Minibinder substitutions against a ferritin/DPS domain protein

The target is a ferritin/DPS protein domain-containing protein from Planctomycetaceae.

Target sequence: MTANSSAHRKLIHHNRSLSELAVQLKRSFLQYLAYTSPYIPPEAHSIWRTLGQLAETQLSHAEAILDLLSDRRFVALDSAFPMEFATHHYVSLNYLLRPLCLDQQQRASLARQAAHELMDDVEARPLLERIASGEALISQEIEKLQQGIAQN

Starting binder sequence: MSKEEIKEMVDYVLKKTKLEYPEGFDLEEFREGLFEILYDNFGEENPNLDLTKILEEIYKLALEHGYPKEEAARAAFKIMGEAADFVMKKSS

Here is the predicted structure of the unmutated complex.
């Protein structure tokens, strides 16, 4: 039936959008920094620990999307960072927090857009609404860290 | 951002990072490559900003211009940090 074909194509579109969002969350700058594990000076260890916790939360958002896609038997896109950026160089927080803030604003925006665009996907909608809220909170936390450094 | 704003960003970034140049470094060729990367990613139509992609592209540009791997990575992080600073200042 043509109605079933239309619903099938819509589901495929939804799953591709979900897969793309999962990639955007796994390839964020926050994830990239966590993956490369740069050397951080002792006075910045508290901030770095907070960033690591935020990275774990963001990864859980991506994994929840991938779990849904796995339940749907949809093969998600793979993403990997090149290993060439694995380095032990000293990294100033001023060089990290500003691009991180800019990137995370984009991640939060993409998650909100996905929640809106897929609002008629009854399984994905509550997950995407939770992820959009969580990504916005990550953005707010990174902004607070950036503002705290700038005020000193 | 317009091409003129991207040219301003390139000038800002190169001034602020104060990169050490390897032997035989062609600054004007590097400037042109950096312009292309930043325009492709921050230009007037870029619906999906991907800072890790930009970082990787700058890294590869630095390698092509003679930086060893560790220095190319350091340059890429410095350039990205100053580029983000420029973008955020224009937004405020």
């Amino acid at each position: 039936m043509t109605a079933n074909s239309s619903a099938h194509r819509k589901l495929i579109h939804h799953n591709r959008s979900l897969s793309e969002l999962a990639v955007q969350l796994k390839r964020s700058f926050l994830q990239y920094l966590a993956y490369t594990s740069p050397y951080i000076p002792p006075e910045a260890h508290s901030i770095w620990r907070t960033l690591g916790q935020l990275a774990e939360t963001q990864l859980s958002h991506a994994e929840a999307i991938l779990d849904l896609l796995s339940d749907r038997r949809f093969v998600a896109l793979d993403s990997a960072f090149p290993m060439e950026f694995a380095t032990h160089h000293y990294v100033s927080l001023n060089y990290l927090l500003r691009p991180l803030c800019l990137d995370q604003q984009q991640r939060a925006s993409l998650a909100r857009q996905a929640a809106h665009e897929l609002m008629d996907d009854v399984e994905a909608r509550p997950l995407l609404e939770r992820i959009a809220s969580g990504e916005a909170l990550i953005s707010q936390e990174i902004e607070k860290l950036q503002q705290g450094i700038a005020q000193n | 951002m317009s091409k003129e704003e991207i040219k301003e960003m390139v000038d800002y970034v190169l001034k602020k990072t104060k990169l050490e140049y390897p032997e035989g470094f062609d600054l004007e060729e590097f400037r042109e490559g950096l312009f292309e990367i930043l325009y492709d990613n921050f230009g007037e139509e870029n619906p999906n900003l991907d800072l890790t992609k930009i970082l990787e592209e700058i890294y590869k540009l630095a390698l092509e211009h003679g930086y060893p791997k560790e220095e190319a990575a350091r340059a890429a992080f410095k350039i990205m940090g100053e580029a983000a600073d420029f973008v955020m200042k224009k937004s405020s």

All structures here are computed, and every outcome is a prediction from the modelled interface rather than a measurement.

Design 1. Taken as a pair, L51H/A84W appears to disfavor predicted binding. Binder Leu51 in helix 3 becomes more polar, and Ala84 in helix 4 trades a methyl group for a bulky indole. Neither the start nor this design docks reliably, so contacts cannot explain the loss, and neither substitution can be singled out. The start remains the incumbent, the best design so far and the parent of the next.

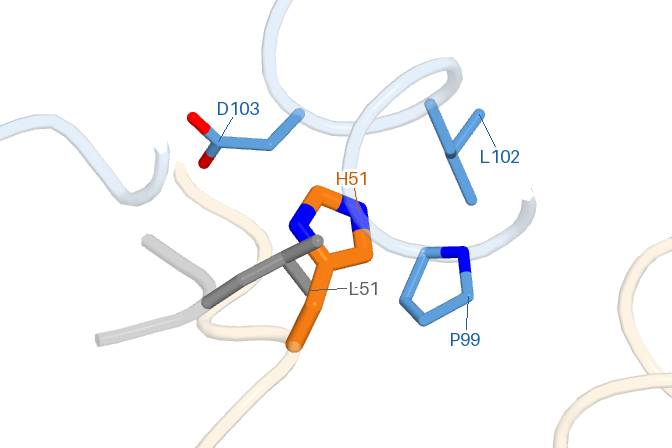
L51H with target Pro99, Leu102 and Asp103, showing the old side chain in gray, the new one in orange and the target's residues in blue. Only one of the repeated predictions is pictured each time, with dashes for its possible hydrogen bonds; a bond that most other predictions lack is treated as absent in the text.

Design 2. Computed against the incumbent, D85N is negative for binding and is dropped. Binder Asp85 in helix 4 becomes an amide of nearly the same shape. Both poses are uncertain, but so conservative a change suggests that the negative charge itself is useful.

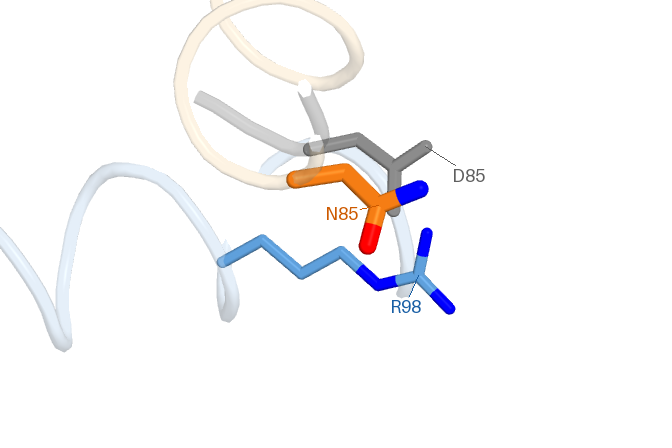
D85N, shown with target Arg98.

Design 3. Following M88D, the target is expected to be bound worse than by the incumbent, which stays. A short carboxylate replaces the long, nonpolar binder Met88 in helix 4. No dependable contacts are available, though aspartate is generally costly to bury and a poor helix former.

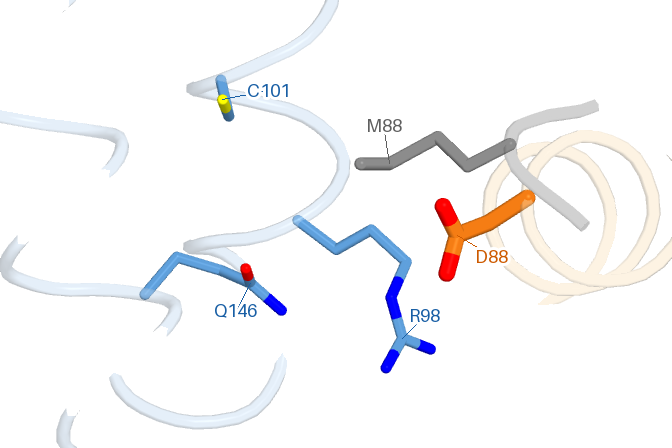
M88D, shown with target Arg98, Cys101 and Gln146.

Design 4. Following L55F, this binder is predicted to bind the target more weakly. Binder position 55 in helix 3 stays hydrophobic but acquires a wider, rigid ring. Neither version has a settled pose, so a poor fit of that ring is only a possible cause. Leu55 is kept.

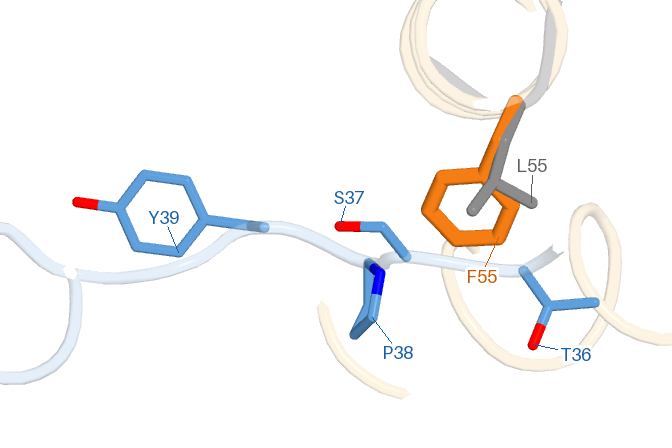
L55F with target Thr36, Ser37, Pro38 and Tyr39, the old binder superimposed on the new pose.

Design 5. Relative to the incumbent, L55K/R74M weakens the modelled association with the target and is discarded. The pair adds a positive charge to binder helix 3 and removes one from helix 4. Losing a hydrophobic leucine could be costly, but docking stays unresolved and the two effects cannot be separated.

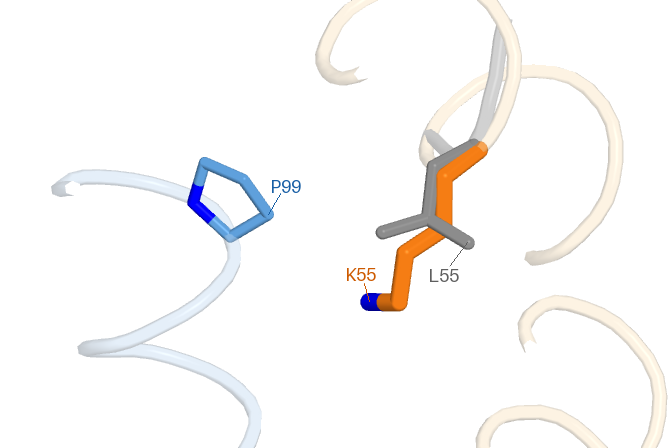
L55K with target Pro99, the old binder superimposed on the new pose.

Design 6. Taken on its own, T52E appears to disfavor binding in the prediction. The small, neutral binder Thr52 in helix 3 becomes longer and acidic. This position may tolerate a negative charge poorly, although there is no trustworthy pose to show why. The incumbent stands.

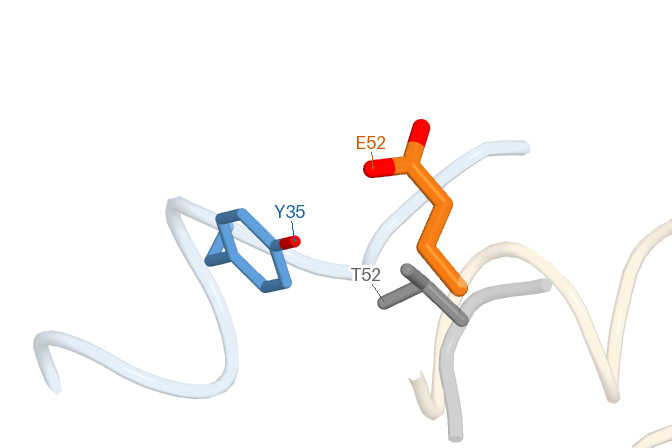
T52E with target Tyr35, the old binder overlaid on the new pose.

Design 7. Computed against the incumbent, T52Y is roughly flat for binding. Whereas binder Thr52 has no assignable contacts, Tyr52 rests against target Tyr32, Phe81 and Pro82. These rings are natural partners for an aromatic side chain, and a nonpolar setting would also fit the loss with glutamate. The packing brings no clear advantage, however, and Thr52 stays.

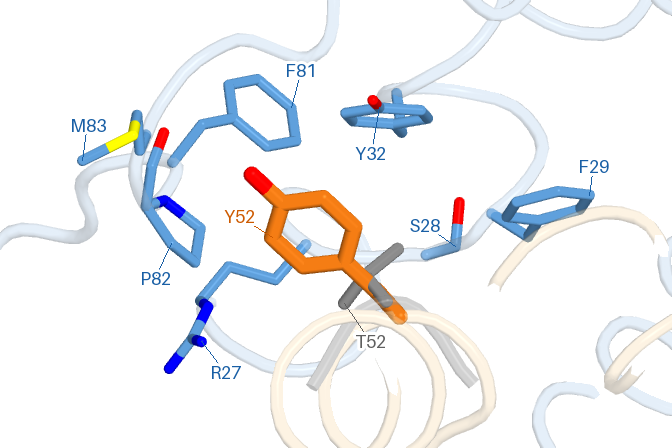
T52Y, shown with target Arg27, Ser28, Phe29, Tyr32, Phe81, Pro82 and Met83.

Design 8. Following M88N, the target is predicted to be bound worse than by the incumbent. Placement is uncertain before and after. Since neutral asparagine loses as aspartate does, charge alone is an unlikely explanation, and the reach or nonpolar character of binder Met88 probably matters. Methionine is retained.

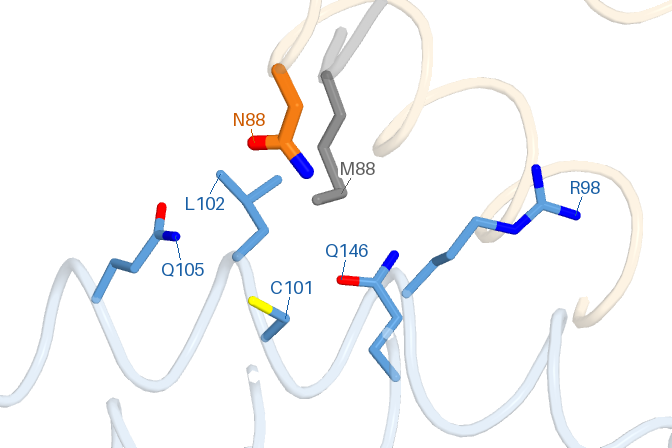
M88N, shown with target Arg98, Cys101, Leu102, Gln105 and Gln146.

Design 9. With A84L, this binder is expected to bind the target more weakly, so binder Ala84 stays. Leucine and alanine are both nonpolar and comfortable in helices, which points to size as the difficulty. Crowding would also fit the tryptophan in design 1, but no reliable contacts confirm it.

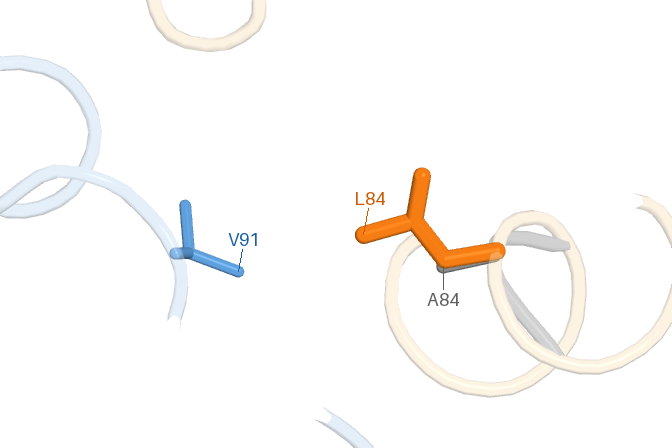
A84L with target Val91, the old binder overlaid on the new pose.

Design 10. Relative to the incumbent, L55M leaves the computed association about the same and is not carried forward. The pose remains undetermined. Methionine is flexible, nonpolar and close to leucine in volume, so it may stand in at binder position 55 where a rigid phenylalanine does less well.

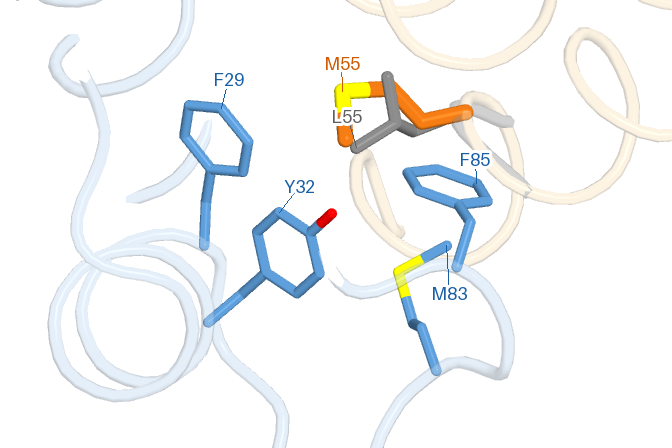
L55M, shown with target Phe29, Tyr32, Met83 and Phe85.

Design 11. By itself, L55N appears to disfavor predicted binding, and binder Leu55 is again kept. Asparagine has a similar branched outline but ends in a polar amide. Without a credible pose, the evidence is the series at this position, which suggests a preference for a medium-sized, nonaromatic, hydrophobic side chain.

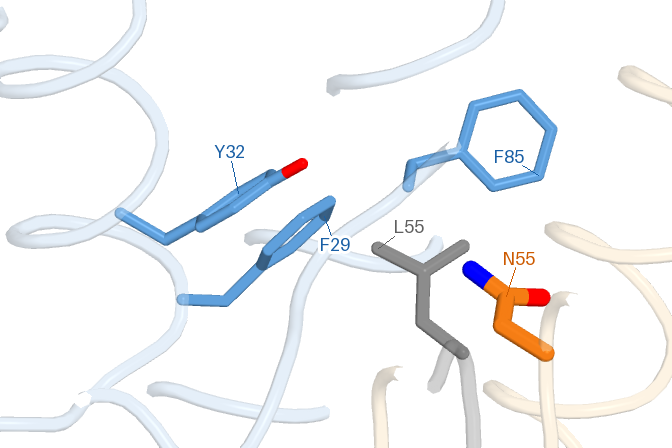
L55N, shown with target Phe29, Tyr32 and Phe85.

Design 12. The computed outcome of L49S/G81Y against the incumbent is essentially flat for binding. Unlike its parent, this design has a defined pose. Binder Ser49, in a loop, makes a hydrogen bond to target Gln106 and a backbone hydrogen bond with target Arg107, while binder Tyr81 in helix 4 lies against target Tyr95 and Arg98. The contacts do not explain the lack of gain, and neither substitution is retained.

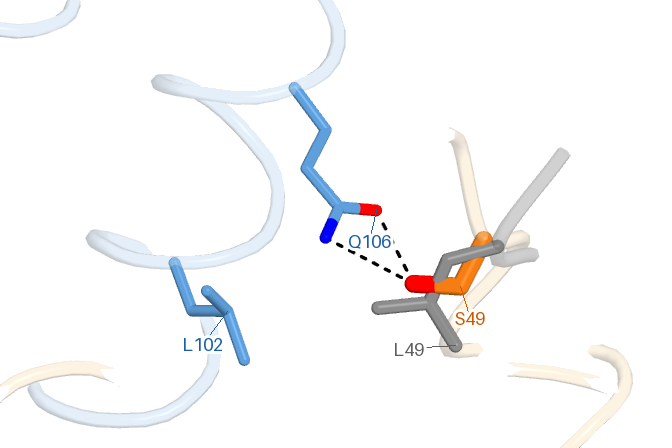
L49S, shown with target Leu102 and Gln106.

Design 13. Following F77H, the target is expected to be bound worse than by the incumbent. Binder Phe77 in helix 4 gives way to a more polar ring that is still fairly bulky. Histidine may lose hydrophobic contact without freeing much room, but this is conjecture because neither design is placed with confidence. The substitution is dropped.

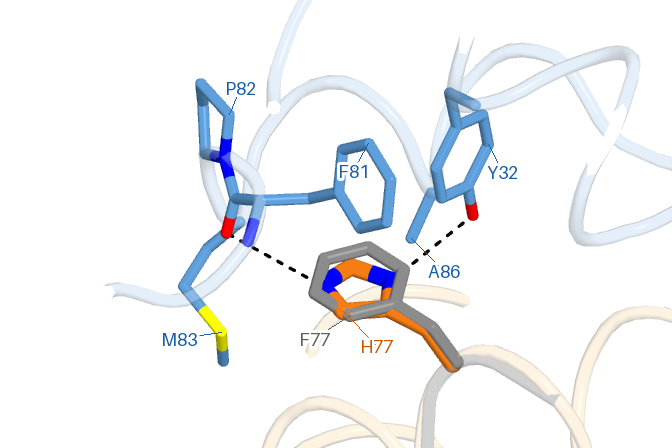
F77H with target Tyr32, Phe81, Pro82, Met83 and Ala86, the old binder superimposed on the new pose.

Design 14. Following R74E, this binder is predicted to bind the target more strongly, and it becomes the incumbent. The charge reversal in helix 4 turns an uncertain pose into a defined one, yet binder Glu74 only grazes target Tyr90. That contact hardly explains the gain. A better balance of charge, within the binder or toward the target, is one possibility. Design 5 also removes this arginine, but L55K could mask any benefit there.

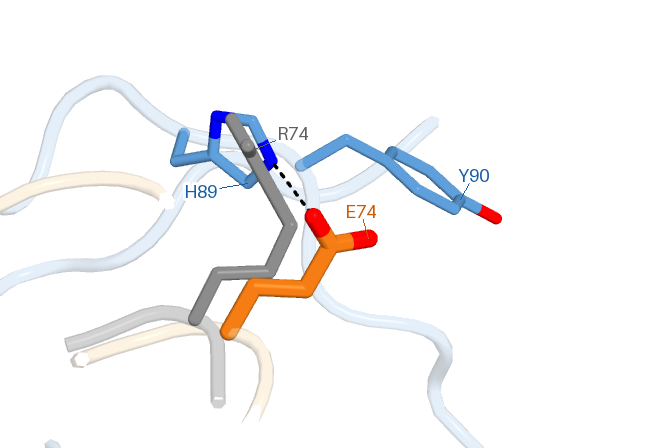
R74E, shown with target His89 and Tyr90.

Design 15. Relative to the incumbent, which now carries R74E, A84G weakens the predicted association. Binder Ala84 nestles against Arg98, Pro99 and Leu102 on a target helix, whereas Gly84 keeps only a glancing contact with Leu102. Elsewhere, binder Glu82 loses its salt bridge to target Arg98, and binder Glu56 gains contact with target Pro82. The methyl group probably fills a shallow space that glycine leaves empty and larger residues overfill. Glycine may also loosen helix 4. Ala84 stays.

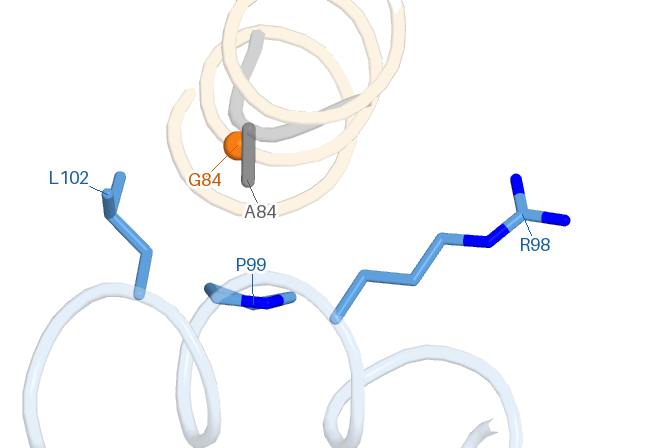
A84G, shown with target Arg98, Pro99 and Leu102.

Design 16. Taken on its own, F77S appears to favor predicted binding by a large margin, and it joins R74E in the incumbent. Binder Phe77 contacts target Leu33, Phe85, Val91 and Leu96. Ser77 instead hydrogen-bonds to the backbone of target Ser92, in a loop, and sits against Ser92, Tyr95 and Leu96. The wider interface shifts too: binder Thr52 reaches target Phe85 and binder Glu70 reaches target Tyr90, while binder Leu55 and Tyr59 leave Phe85 and binder Pro47 loses a backbone hydrogen bond with target Gln106. A small hydroxyl side chain plausibly lets helix 4 seat better while pairing with the target backbone. The loss with histidine, though on an earlier parent, suggests that polarity alone is not enough.

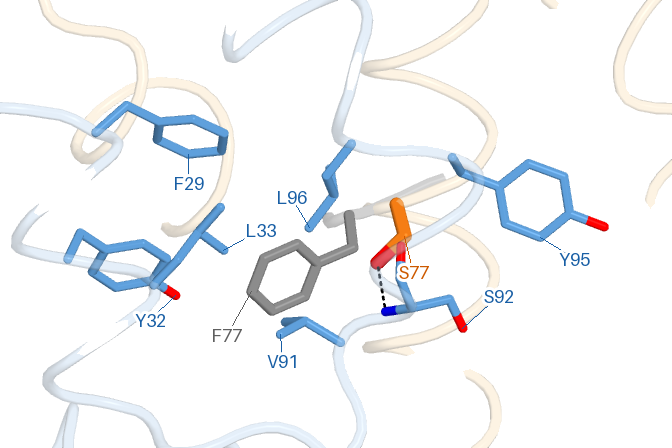
F77S, shown with target Phe29, Tyr32, Leu33, Val91, Ser92, Tyr95 and Leu96.

Design 17. Computed against the incumbent, T52P/Y59M is positive for binding, and both helix 3 substitutions are carried forward. Binder Thr52 touches target Tyr32 and Phe85, whereas Pro52 fits against target Phe29, Tyr32 and Phe81. Binder Met59 meets target His88 just as Tyr59 does. Proline often stacks favorably on aromatic rings, and it may suit this patch better than charged glutamate or bulky tyrosine. The contacts change more at position 52, but neither substitution is tested alone, so the gain belongs to the pair.

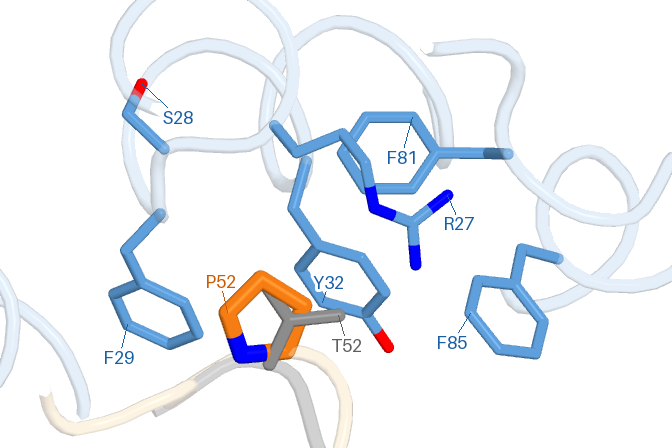
T52P, shown with target Arg27, Ser28, Phe29, Tyr32, Phe81 and Phe85.

Design 18. Following N48Q/K69Q, the target is predicted to be bound about as well as by the incumbent, which stays. Binder Asn48, in a loop, hydrogen-bonds to target Gln24 and Arg107, while the longer Gln48 merely brushes target Gln106 and Leu110. In helix 4, binder Lys69 and Gln69 both skim target Thr87 and His88. The lost hydrogen bonds may contribute little, as is common where water competes for them, although the two substitutions could also offset each other.

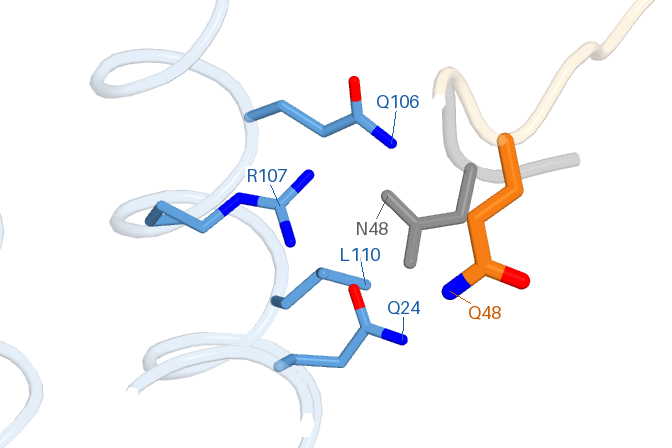
N48Q, shown with target Gln24, Gln106, Arg107 and Leu110.

The best design overall is design 17, which carries T52P/Y59M/R74E/F77S. It has a confidently modelled interface and is predicted to bind far better than the start.

Final binder sequence: MSKEEIKEMVDYVLKKTKLEYPEGFDLEEFREGLFEILYDNFGEENPNLDLPKILEEIMKLALEHGYPKEEAAEAASKIMGEAADFVMKKSS

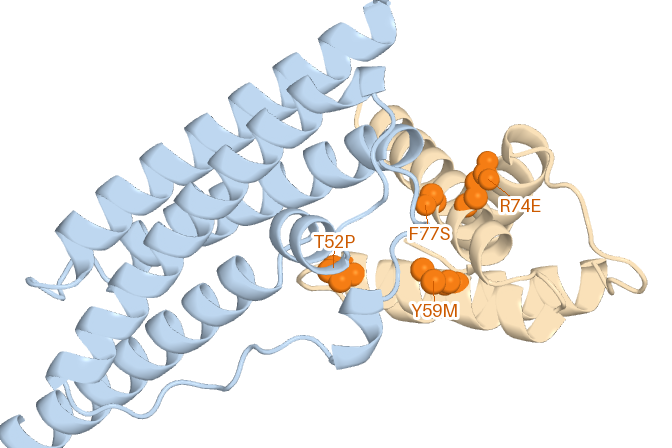
The whole final complex, with the target in pale blue, the binder in pale orange and the side chains of T52P/Y59M/R74E/F77S as orange spheres.

Along binder helix 3, the predictions favor compact nonpolar side chains facing the target's aromatic patch. Binder Leu51 meets target Phe29, Pro99 and Asp103, and binder Leu55 meets target Phe29, Tyr32 and Leu96, with methionine a tolerated alternative at 55. Binder Pro52 and Met59 are favored together, the first among the aromatic rings and the second beside target His88. Binder Glu56 adds hydrogen bonds to target Tyr32 and His88, though its importance is untested.

Along helix 4, they favor small residues at the center: serine at binder position 77, bonded to the backbone of target Ser92, and alanine at 84, against target Arg98 and Pro99. That arginine also forms a salt bridge with binder Asp85 and lies against binder Met88, which probably explains the preference for an acid at 85 and a long nonpolar chain at 88. Glutamate is preferred to arginine at binder position 74 despite little direct contact.

On the binder, the predictions argue against glutamate at 52, phenylalanine or a polar residue at 55, phenylalanine or histidine at 77, glycine or added bulk at 84, loss of the charge at 85, and short polar residues at 88. Most of these comparisons involve uncertain poses, so the preferences are better supported than the structural reasons offered for them.